Student: The target is the ribonuclease P/MRP protein subunit POP5 from cartilaginous fishes: MVRFKSRYFLCEIVFENPESRQWMEDKNVFKAVKDAIVQTHGDFGHSCCALRLIVKYLNAYTGIALLRCRKEFYRMLWSALPFITFLENKNQKYPCFFNTLHVGGTIRTSQKFLIQYNRKQLHLLLKDCTTDAERNSIQKSILSCSFKWPKDVHPQHRDDEMEDDDTE

The starting minibinder is: ESVLEKLEEIYENSDDPYVRNLAKSLAELYKEDPEIAKYTIRNGAKRLLHDKSFAPYREVLKEVVPELLKQ

In silico complex, binder last:
Amino acid sequence: MVRFKSRYFLCEIVFENPESRQWMEDKNVFKAVKDAIVQTHGDFGHSCCALRLIVKYLNAYTGIALLRCRKEFYRMLWSALPFITFLENKNQKYPCFFNTLHVGGTIRTSQKFLIQYNRKQLHLLLKDCTTDAERNSIQKSILSCSFKWPKDVHPQHRDDEMEDDDTE
Amino acid sequence: ESVLEKLEEIYENSDDPYVRNLAKSLAELYKEDPEIAKYTIRNGAKRLLHDKSFAPYREVLKEVVPELLKQ
């Protein structure tokens, strides 16, 4: 069996109406990405990329998603993401776009980028502060900025992982 | 090359978040693989013929497709 390396896409899903983030679910994010791959690349994109697509992480509060696909076909995913214009929940469409923040080979490099991205966003907010209390709060956040994936985001290498995927 | 320059120009000059995201995303894709980016731009133009609700896509593609066709 051939071992498949992965590519991880760290995305920010930005809604036209920010309150629409509450309707984000793994399945409607997956459907939007899968449909975009199929629309852009047809049955070939479905077979090569969409079947191995996984939503590894989704935080509806922040709009952050981590997508995993096969390394060999990551360009199909990359080219499809810009054309997503909505998520659908219970037959309602919520206008949005996917901002691809980082594309990398590991969950760890995506985590490192997200920490740096969050710190940068806090610095931008600091420029617009009008009160000392607000400024001090943001400065504290910058100094303590960190992030950890939930435990279930990482692969379960011992139980369902192909220990012998490096034999291929 | 002129396609990439046009995309970067659109990104710098637009205030619309959808337009900026599309231009930036296509520019990054072009830098990664120009041929997939050209294919993607052509397919985007076909999608506009069928869905007029995506005004940001019309704005970007109207400027980029002519540059692509010059090549």
């Amino acid at each position: 069996m051939v071992r498949f390396k992965s590519r991880y896409f760290l995305c920010e899903i930005v809604f036209e109406n920010p309150e629409s983030r509450q309707w984000m679910e793994d399945k409607n994010v997956f459907k939007a990405v899968k449909d975009a791959i199929v629309q852009t690349h047809g049955d070939f994109g479905h077979s090569c990329c969409a079947l191995r697509l996984i939503v590894k992480y989704l935080n509806a509060y922040t709009g952050i998603a981590l997508l995993r696909c096969r390394k060999e076909f990551y360009r199909m995913l990359w080219s499809a993401l810009p054309f997503i214009t909505f998520l659908e929940n219970k037959n309602q469409k919520y206008p949005c776009f996917f901002n691809t923040l980082h594309v990398g080979g590991t969950i760890r490099t995506s985590q490192k980028f997200l920490i740096q991205y969050n710190r940068k966003q806090l610095h931008l907010l600091l420029k617009d502060c009008t009160t000392d209390a607000e400024r001090n709060s943001i400065q504290k956040s910058i100094l303590s900025c960190s992030f950890k994936w939930p435990k279930d985001v990482h692969p379960q290498h011992r139980d369902d992982e192909m220990e012998d995927d490096d034999t291929e | 090359e002129s396609v990439l320059e046009k995309l970067e120009e659109i990104y710098e000059n637009s205030d619309d978040p959808y337009v900026r995201n599309l231009a930036k995303s296509l520019a990054e894709l072009y830098k990664e693989d120009p041929e997939i980016a050209k294919y993607t731009i052509r397919n985007g133009a076909k999608r506009l013929l069928h869905d007029k609700s995506f005004a940001p896509y019309r704005e970007v593609l109207k400027e980029v497709v002519p540059e692509l066709l010059k090549q």

Where do they meet?

Tutor: The binder's second and third helices cover a helical patch of the target, including Q39 to H41, R75, W78, S79, P82 and F83, and the neighboring strand around F97. All structures and binding changes here are computer predictions, not laboratory measurements.

Student: Edits always name binder residues. The first candidate is T40A, in helix 3, where threonine rests against target S79 and F83. What happens?

Tutor: Predicted binding is improved, making this the incumbent. Alanine still touches F83, and binder I36 gains contacts with target H41 and S79. A smaller side chain may let the helix settle closer.

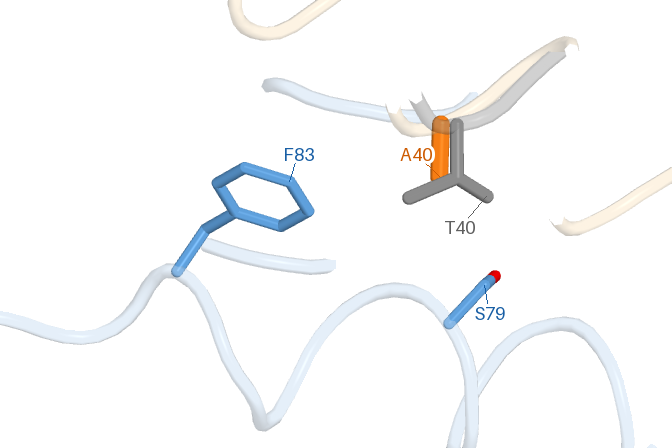
T40A beside target S79 and F83, with the old side chain gray, the new one orange and target residues blue. Here and below, any dashes link polar atoms that lie close in one sampled model; only those that persist from model to model count as bonds in the text.

Student: What about N21W with I36Y? N21 touches target F97 and hydrogen-bonds to the F98 backbone; I36 meets target H41, R75 and S79.

Tutor: Predicted affinity is far lower, and no reliable complex emerges. Either large ring might crowd the interface.

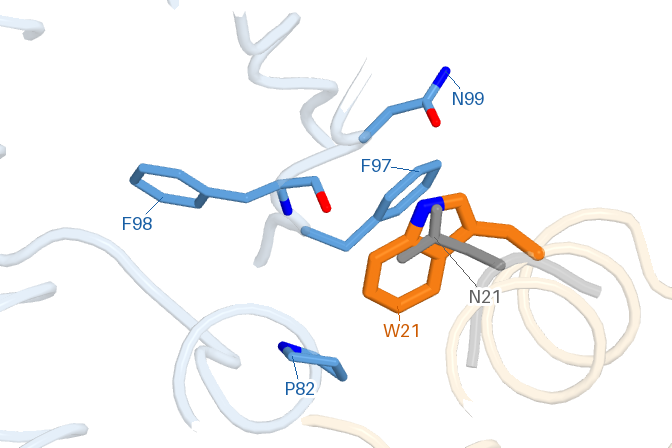
N21W with target P82, F97, F98 and N99.

Student: And I36M alone, against those same three neighbors?

Tutor: Predicted binding is essentially unchanged. Methionine keeps all three contacts, apparently substituting for isoleucine without advantage. The incumbent stays.

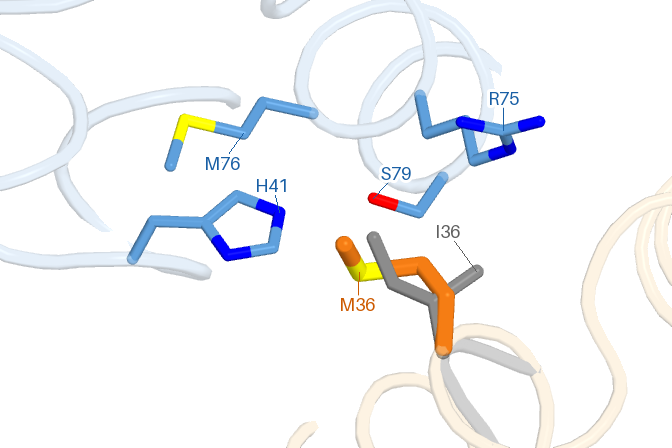
I36M among target H41, R75, M76 and S79.

Student: N21L and S25V alter helix 2, at the backbone hydrogen bond and the serine touching target P82.

Tutor: The pair is predicted to be neutral. The bond disappears, but both new residues touch target F97, so nonpolar contact may compensate.

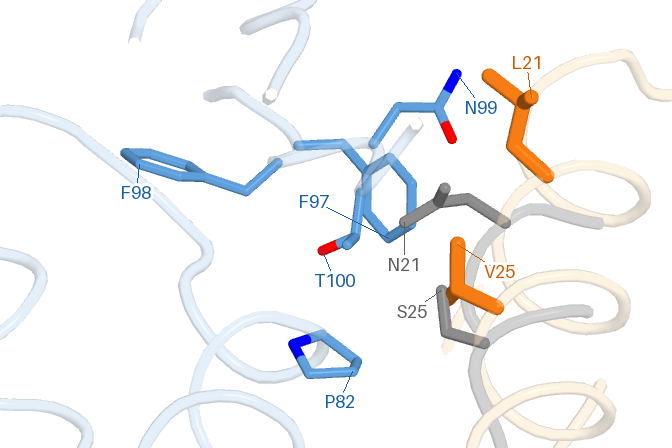
N21L and S25V near target P82 and F97 to T100.

Student: L29E replaces a helix 2 leucine lying against target W78 and S79.

Tutor: It is predicted to diminish binding sharply. Glutamate hydrogen-bonds to W78, but binder D33 loses its salt bridge with target R75. Partly burying a charge probably costs more than the new bond repays.

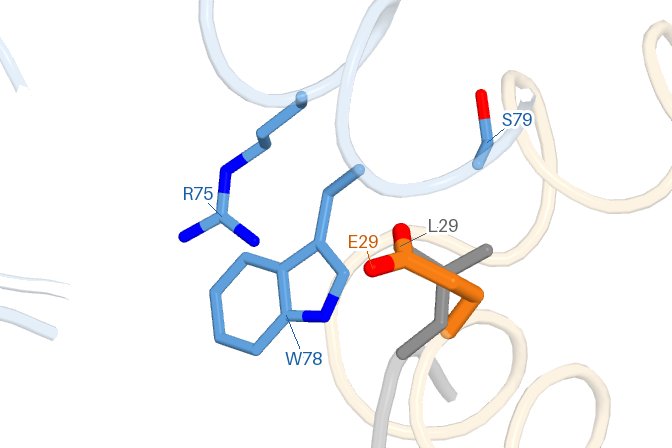
L29E beside target R75, W78 and S79.

Student: How about K24H with Y57I? K24 grazes target N99, and Y57, in helix 4, touches target T85.

Tutor: Predicted affinity hardly moves. Histidine finds no lasting partner, while isoleucine keeps the T85 contact. Both positions seem peripheral.

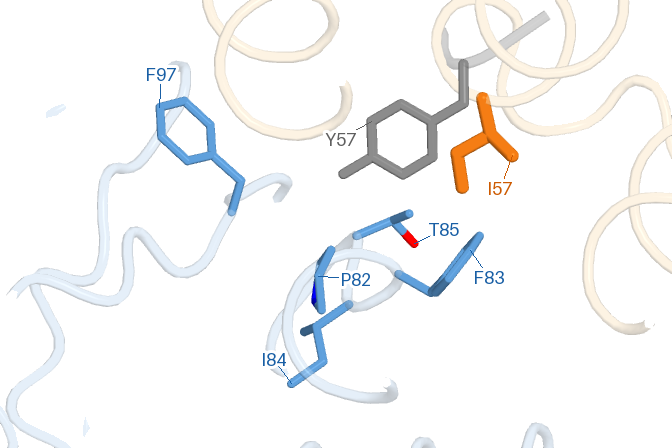
Y57I near target P82 to T85 and F97.

Student: Then E32W with R47N? E32 hydrogen-bonds to target Y74, forms a salt bridge with R75 and touches W78. R47, in helix 3, hydrogen-bonds to target Q39.

Tutor: Predicted binding is greatly reduced. Tryptophan touches all three neighbors without the polar bonds, and asparagine scarcely reaches Q39. Losing the charge pair is a plausible cause, though the edits aren't separated.

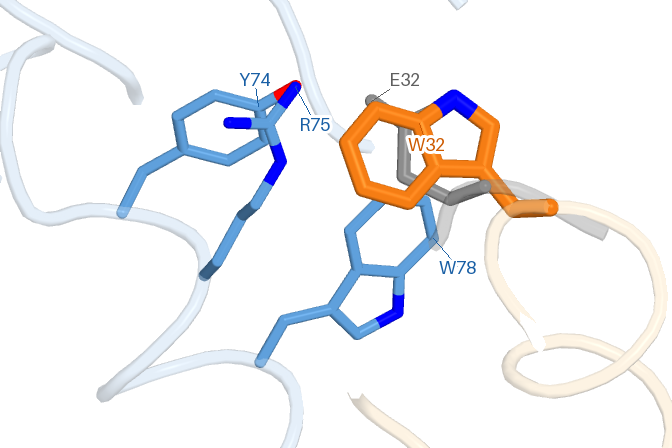
E32W against target Y74, R75 and W78.

Student: S53R changes a loop residue that brushes target T85, and Y57F changes the tyrosine touching it.

Tutor: Together they are predicted to be beneficial, and both enter the incumbent. Arginine forms a salt bridge with target E16, while phenylalanine has no consistent target contact. The added positive charge may help, but neither edit can take sole credit.

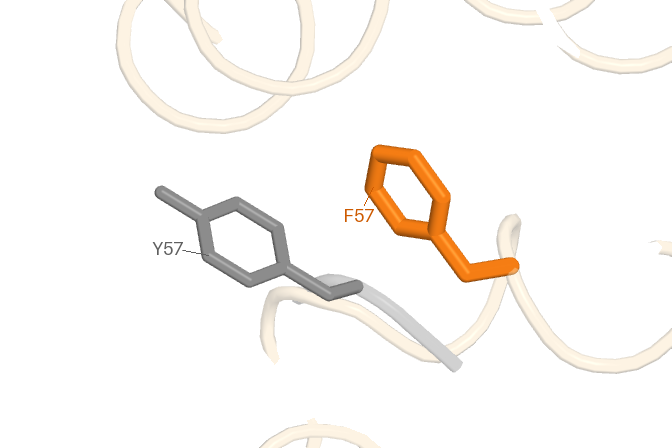
Y57F, with the old binder laid onto the new pose and no target residue close enough to draw.

Student: What if R53E reverses the charge facing target E16?

Tutor: Predicted affinity is lower. The salt bridge disappears, and the two glutamates probably repel each other.

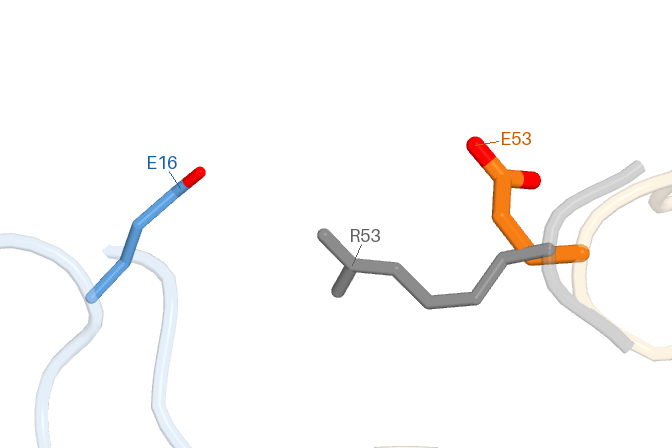
R53E with target E16.

Student: Consider L26Y with F54Y. L26, in helix 2, lies against target F83; the loop residue F54 only skims target T85.

Tutor: This candidate is predicted to be strongly deleterious. Each tyrosine keeps its predecessor's contact, while binder Y18, E32 and I36 each lose one. The local contacts don't explain so large a drop.

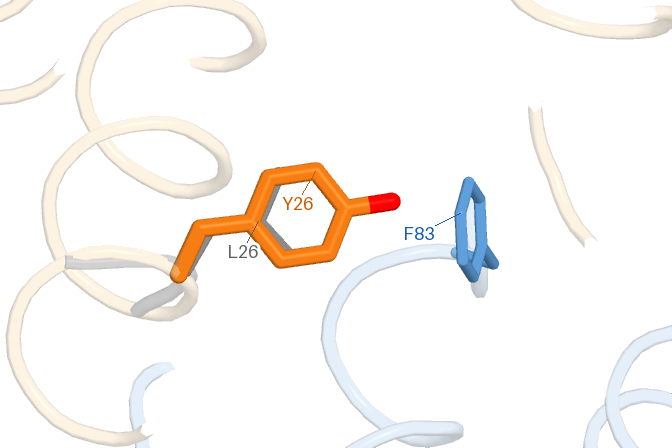
L26Y beside target F83.

Student: R47D replaces the arginine that hydrogen-bonds to target Q39.

Tutor: Predicted binding is about the same, although aspartate hardly reaches Q39 and binder R53 loses its salt bridge. Position 47 looks tolerant, which points toward E32W as the costlier edit in that earlier pair.

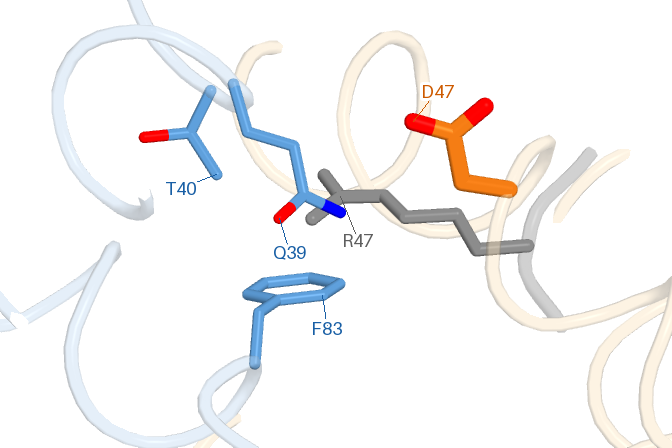
R47D near target Q39, T40 and F83.

Student: And P17R with A40F? P17, in helix 2, touches target F97; A40 lightly contacts target T40, S79 and F83.

Tutor: Predicted binding is severely reduced, leaving no trustworthy arrangement to inspect. Phenylalanine may not fit where alanine sits, though losing the proline could also matter.

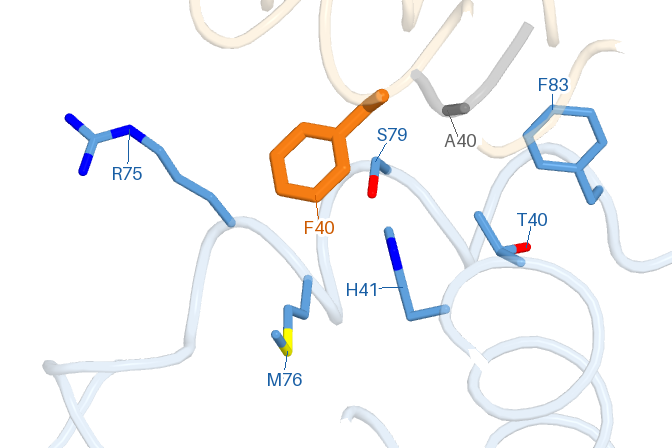
A40F among target T40, H41, R75, M76, S79 and F83.

Student: L26V and A40I shrink the leucine on target F83 and enlarge that alanine.

Tutor: They are predicted to diminish binding substantially. Valine loses F83, isoleucine meets target S79, and binder E32 and D33 pack less against target R75. Perhaps one edit leaves a gap while the other props the surfaces apart.

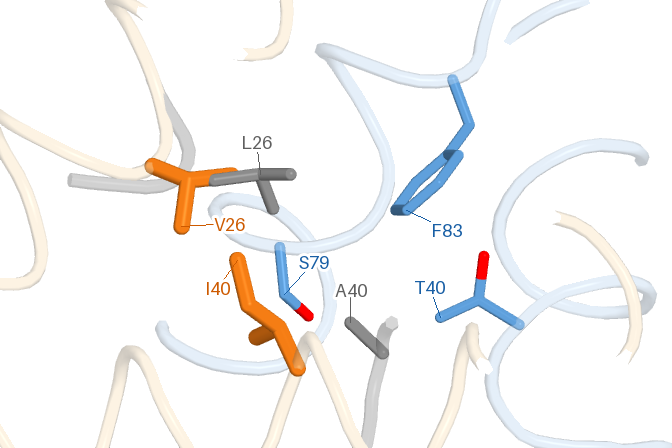
A40I and L26V near target T40, S79 and F83.

Student: What of L22P with S25D? Both old residues touch target P82, and L22 also touches F83.

Tutor: Predicted affinity is much lower. Proline loses F83 and barely reaches P82, while aspartate sits against P82. Proline could distort helix 2, and a charge is likely unwelcome on this nonpolar surface.

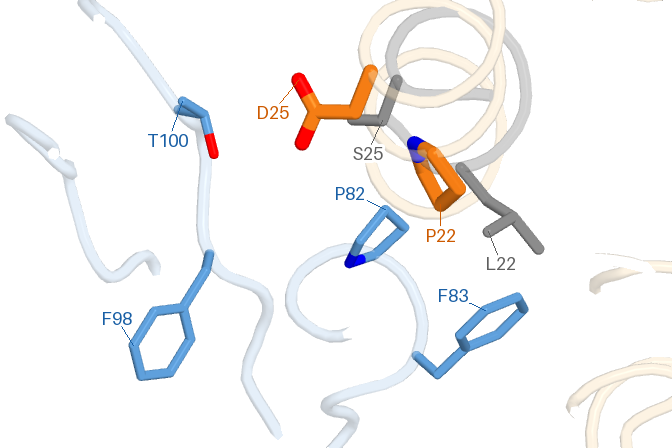
S25D and L22P near target P82, F83, F98 and T100.

Student: Y18R comes with A40T, restoring threonine at the lightly touching alanine. Y18, in helix 2, contacts target T85, C96 and F97 and hydrogen-bonds to the P95 and C96 backbone.

Tutor: Predicted binding is heavily reduced. Arginine pairs with target E16 and keeps F97, but loses the backbone bonds; threonine again touches target S79 and F83. Since threonine was already less favorable than alanine, both edits may contribute.

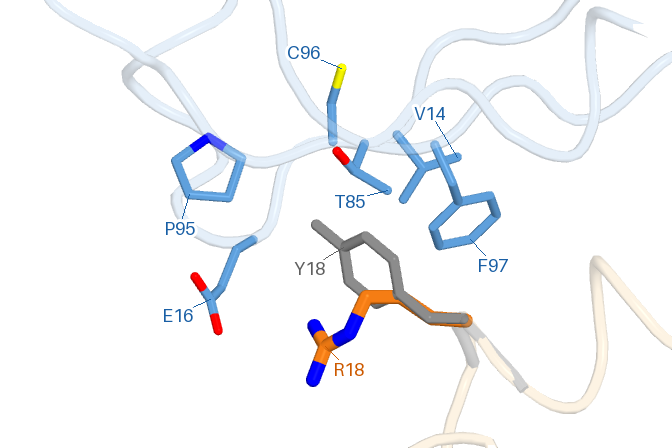
Y18R among target V14, E16, T85 and P95 to F97.

Student: Y39F removes the hydroxyl from a helix 3 ring resting on target H41.

Tutor: That is predicted to be neutral. Phenylalanine keeps the contact, so the hydroxyl seems dispensable.

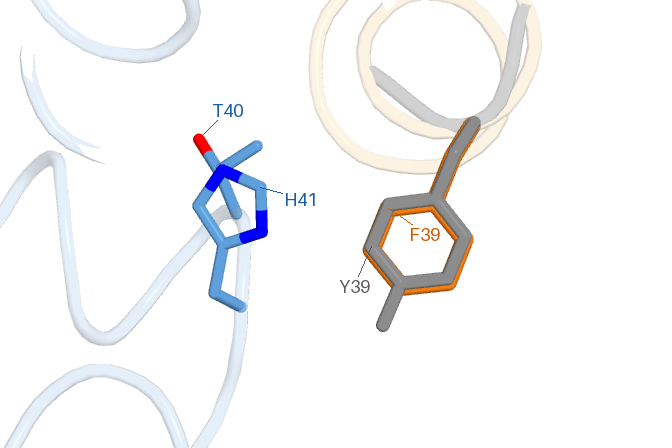
Y39F beside target T40 and H41.

Student: And R53K, at the arginine paired with target E16?

Tutor: Predicted binding is effectively unchanged, though lysine makes no persistent contact. Given R53E, avoiding negative charge here may matter more than a fixed salt bridge.

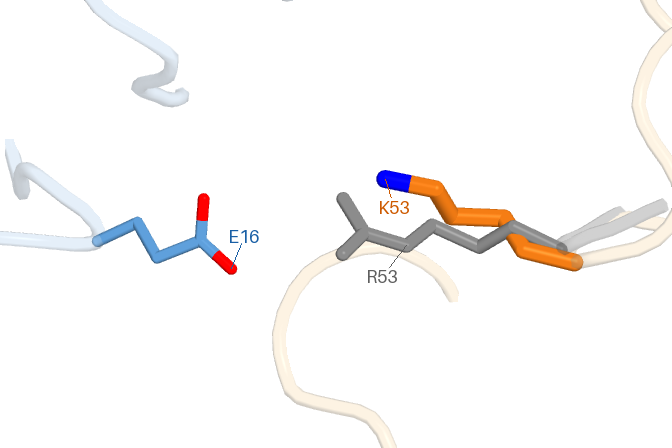
R53K with target E16.

Student: L26Y now comes with G44M. L26 touches target F83, which G44, in helix 3, only just reaches.

Tutor: This pair is predicted to boost binding and becomes the incumbent. Tyrosine contacts target S79, P82 and F83 and hydrogen-bonds to the S79 backbone. Methionine spans target Q39, T40 and F83, probably filling space that glycine leaves empty. L26Y fares badly alongside F54Y, so its partner seems to matter; neither edit here appears alone.

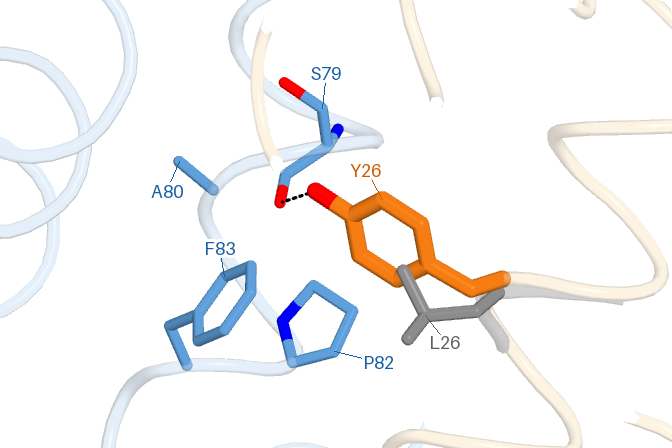
L26Y against target S79, A80, P82 and F83.

Student: Which design comes out best overall?

Tutor: The one carrying L26Y, T40A, G44M, S53R and Y57F. Its modelled interface is confident, and its predicted binding is greatly improved over the start: ESVLEKLEEIYENSDDPYVRNLAKSYAELYKEDPEIAKYAIRNMAKRLLHDKRFAPFREVLKEVVPELLKQ

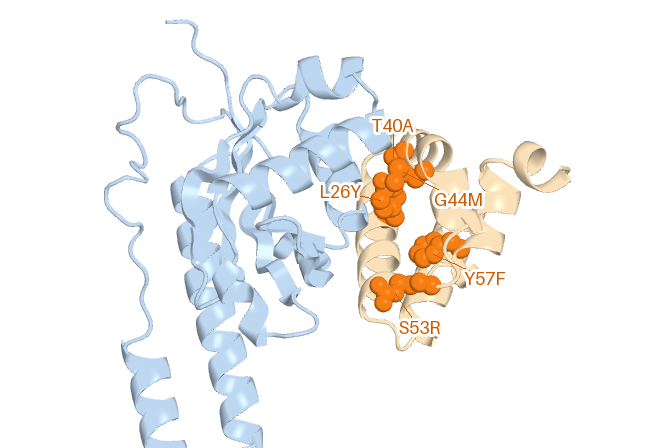
The final complex, with the target pale blue, the binder pale orange and side chains that differ from the start as orange spheres.

Student: So what does this target want from a binder?

Tutor: The predictions favor nonpolar coverage of target W78, P82 and F83, supplied by binder L22, L29 and the Y26 and M44 pair, with a small residue at binder position 40. At the edges, the best design keeps Y18 against the target's C96 and F97, acidic E32 and D33 beside target R75, and a positive residue at 53 near target E16. Binder position 36 accepts isoleucine or methionine, 39 accepts tyrosine or phenylalanine, and 24, 47 and 57 look tolerant.

The predictions most clearly disfavor glutamate at binder positions 29 and 53. Less certainly, because the evidence comes from paired edits, they disfavor bulk at 40, large rings at 21 and 36 together, proline at 22 with aspartate at 25, and giving up Y18 or E32.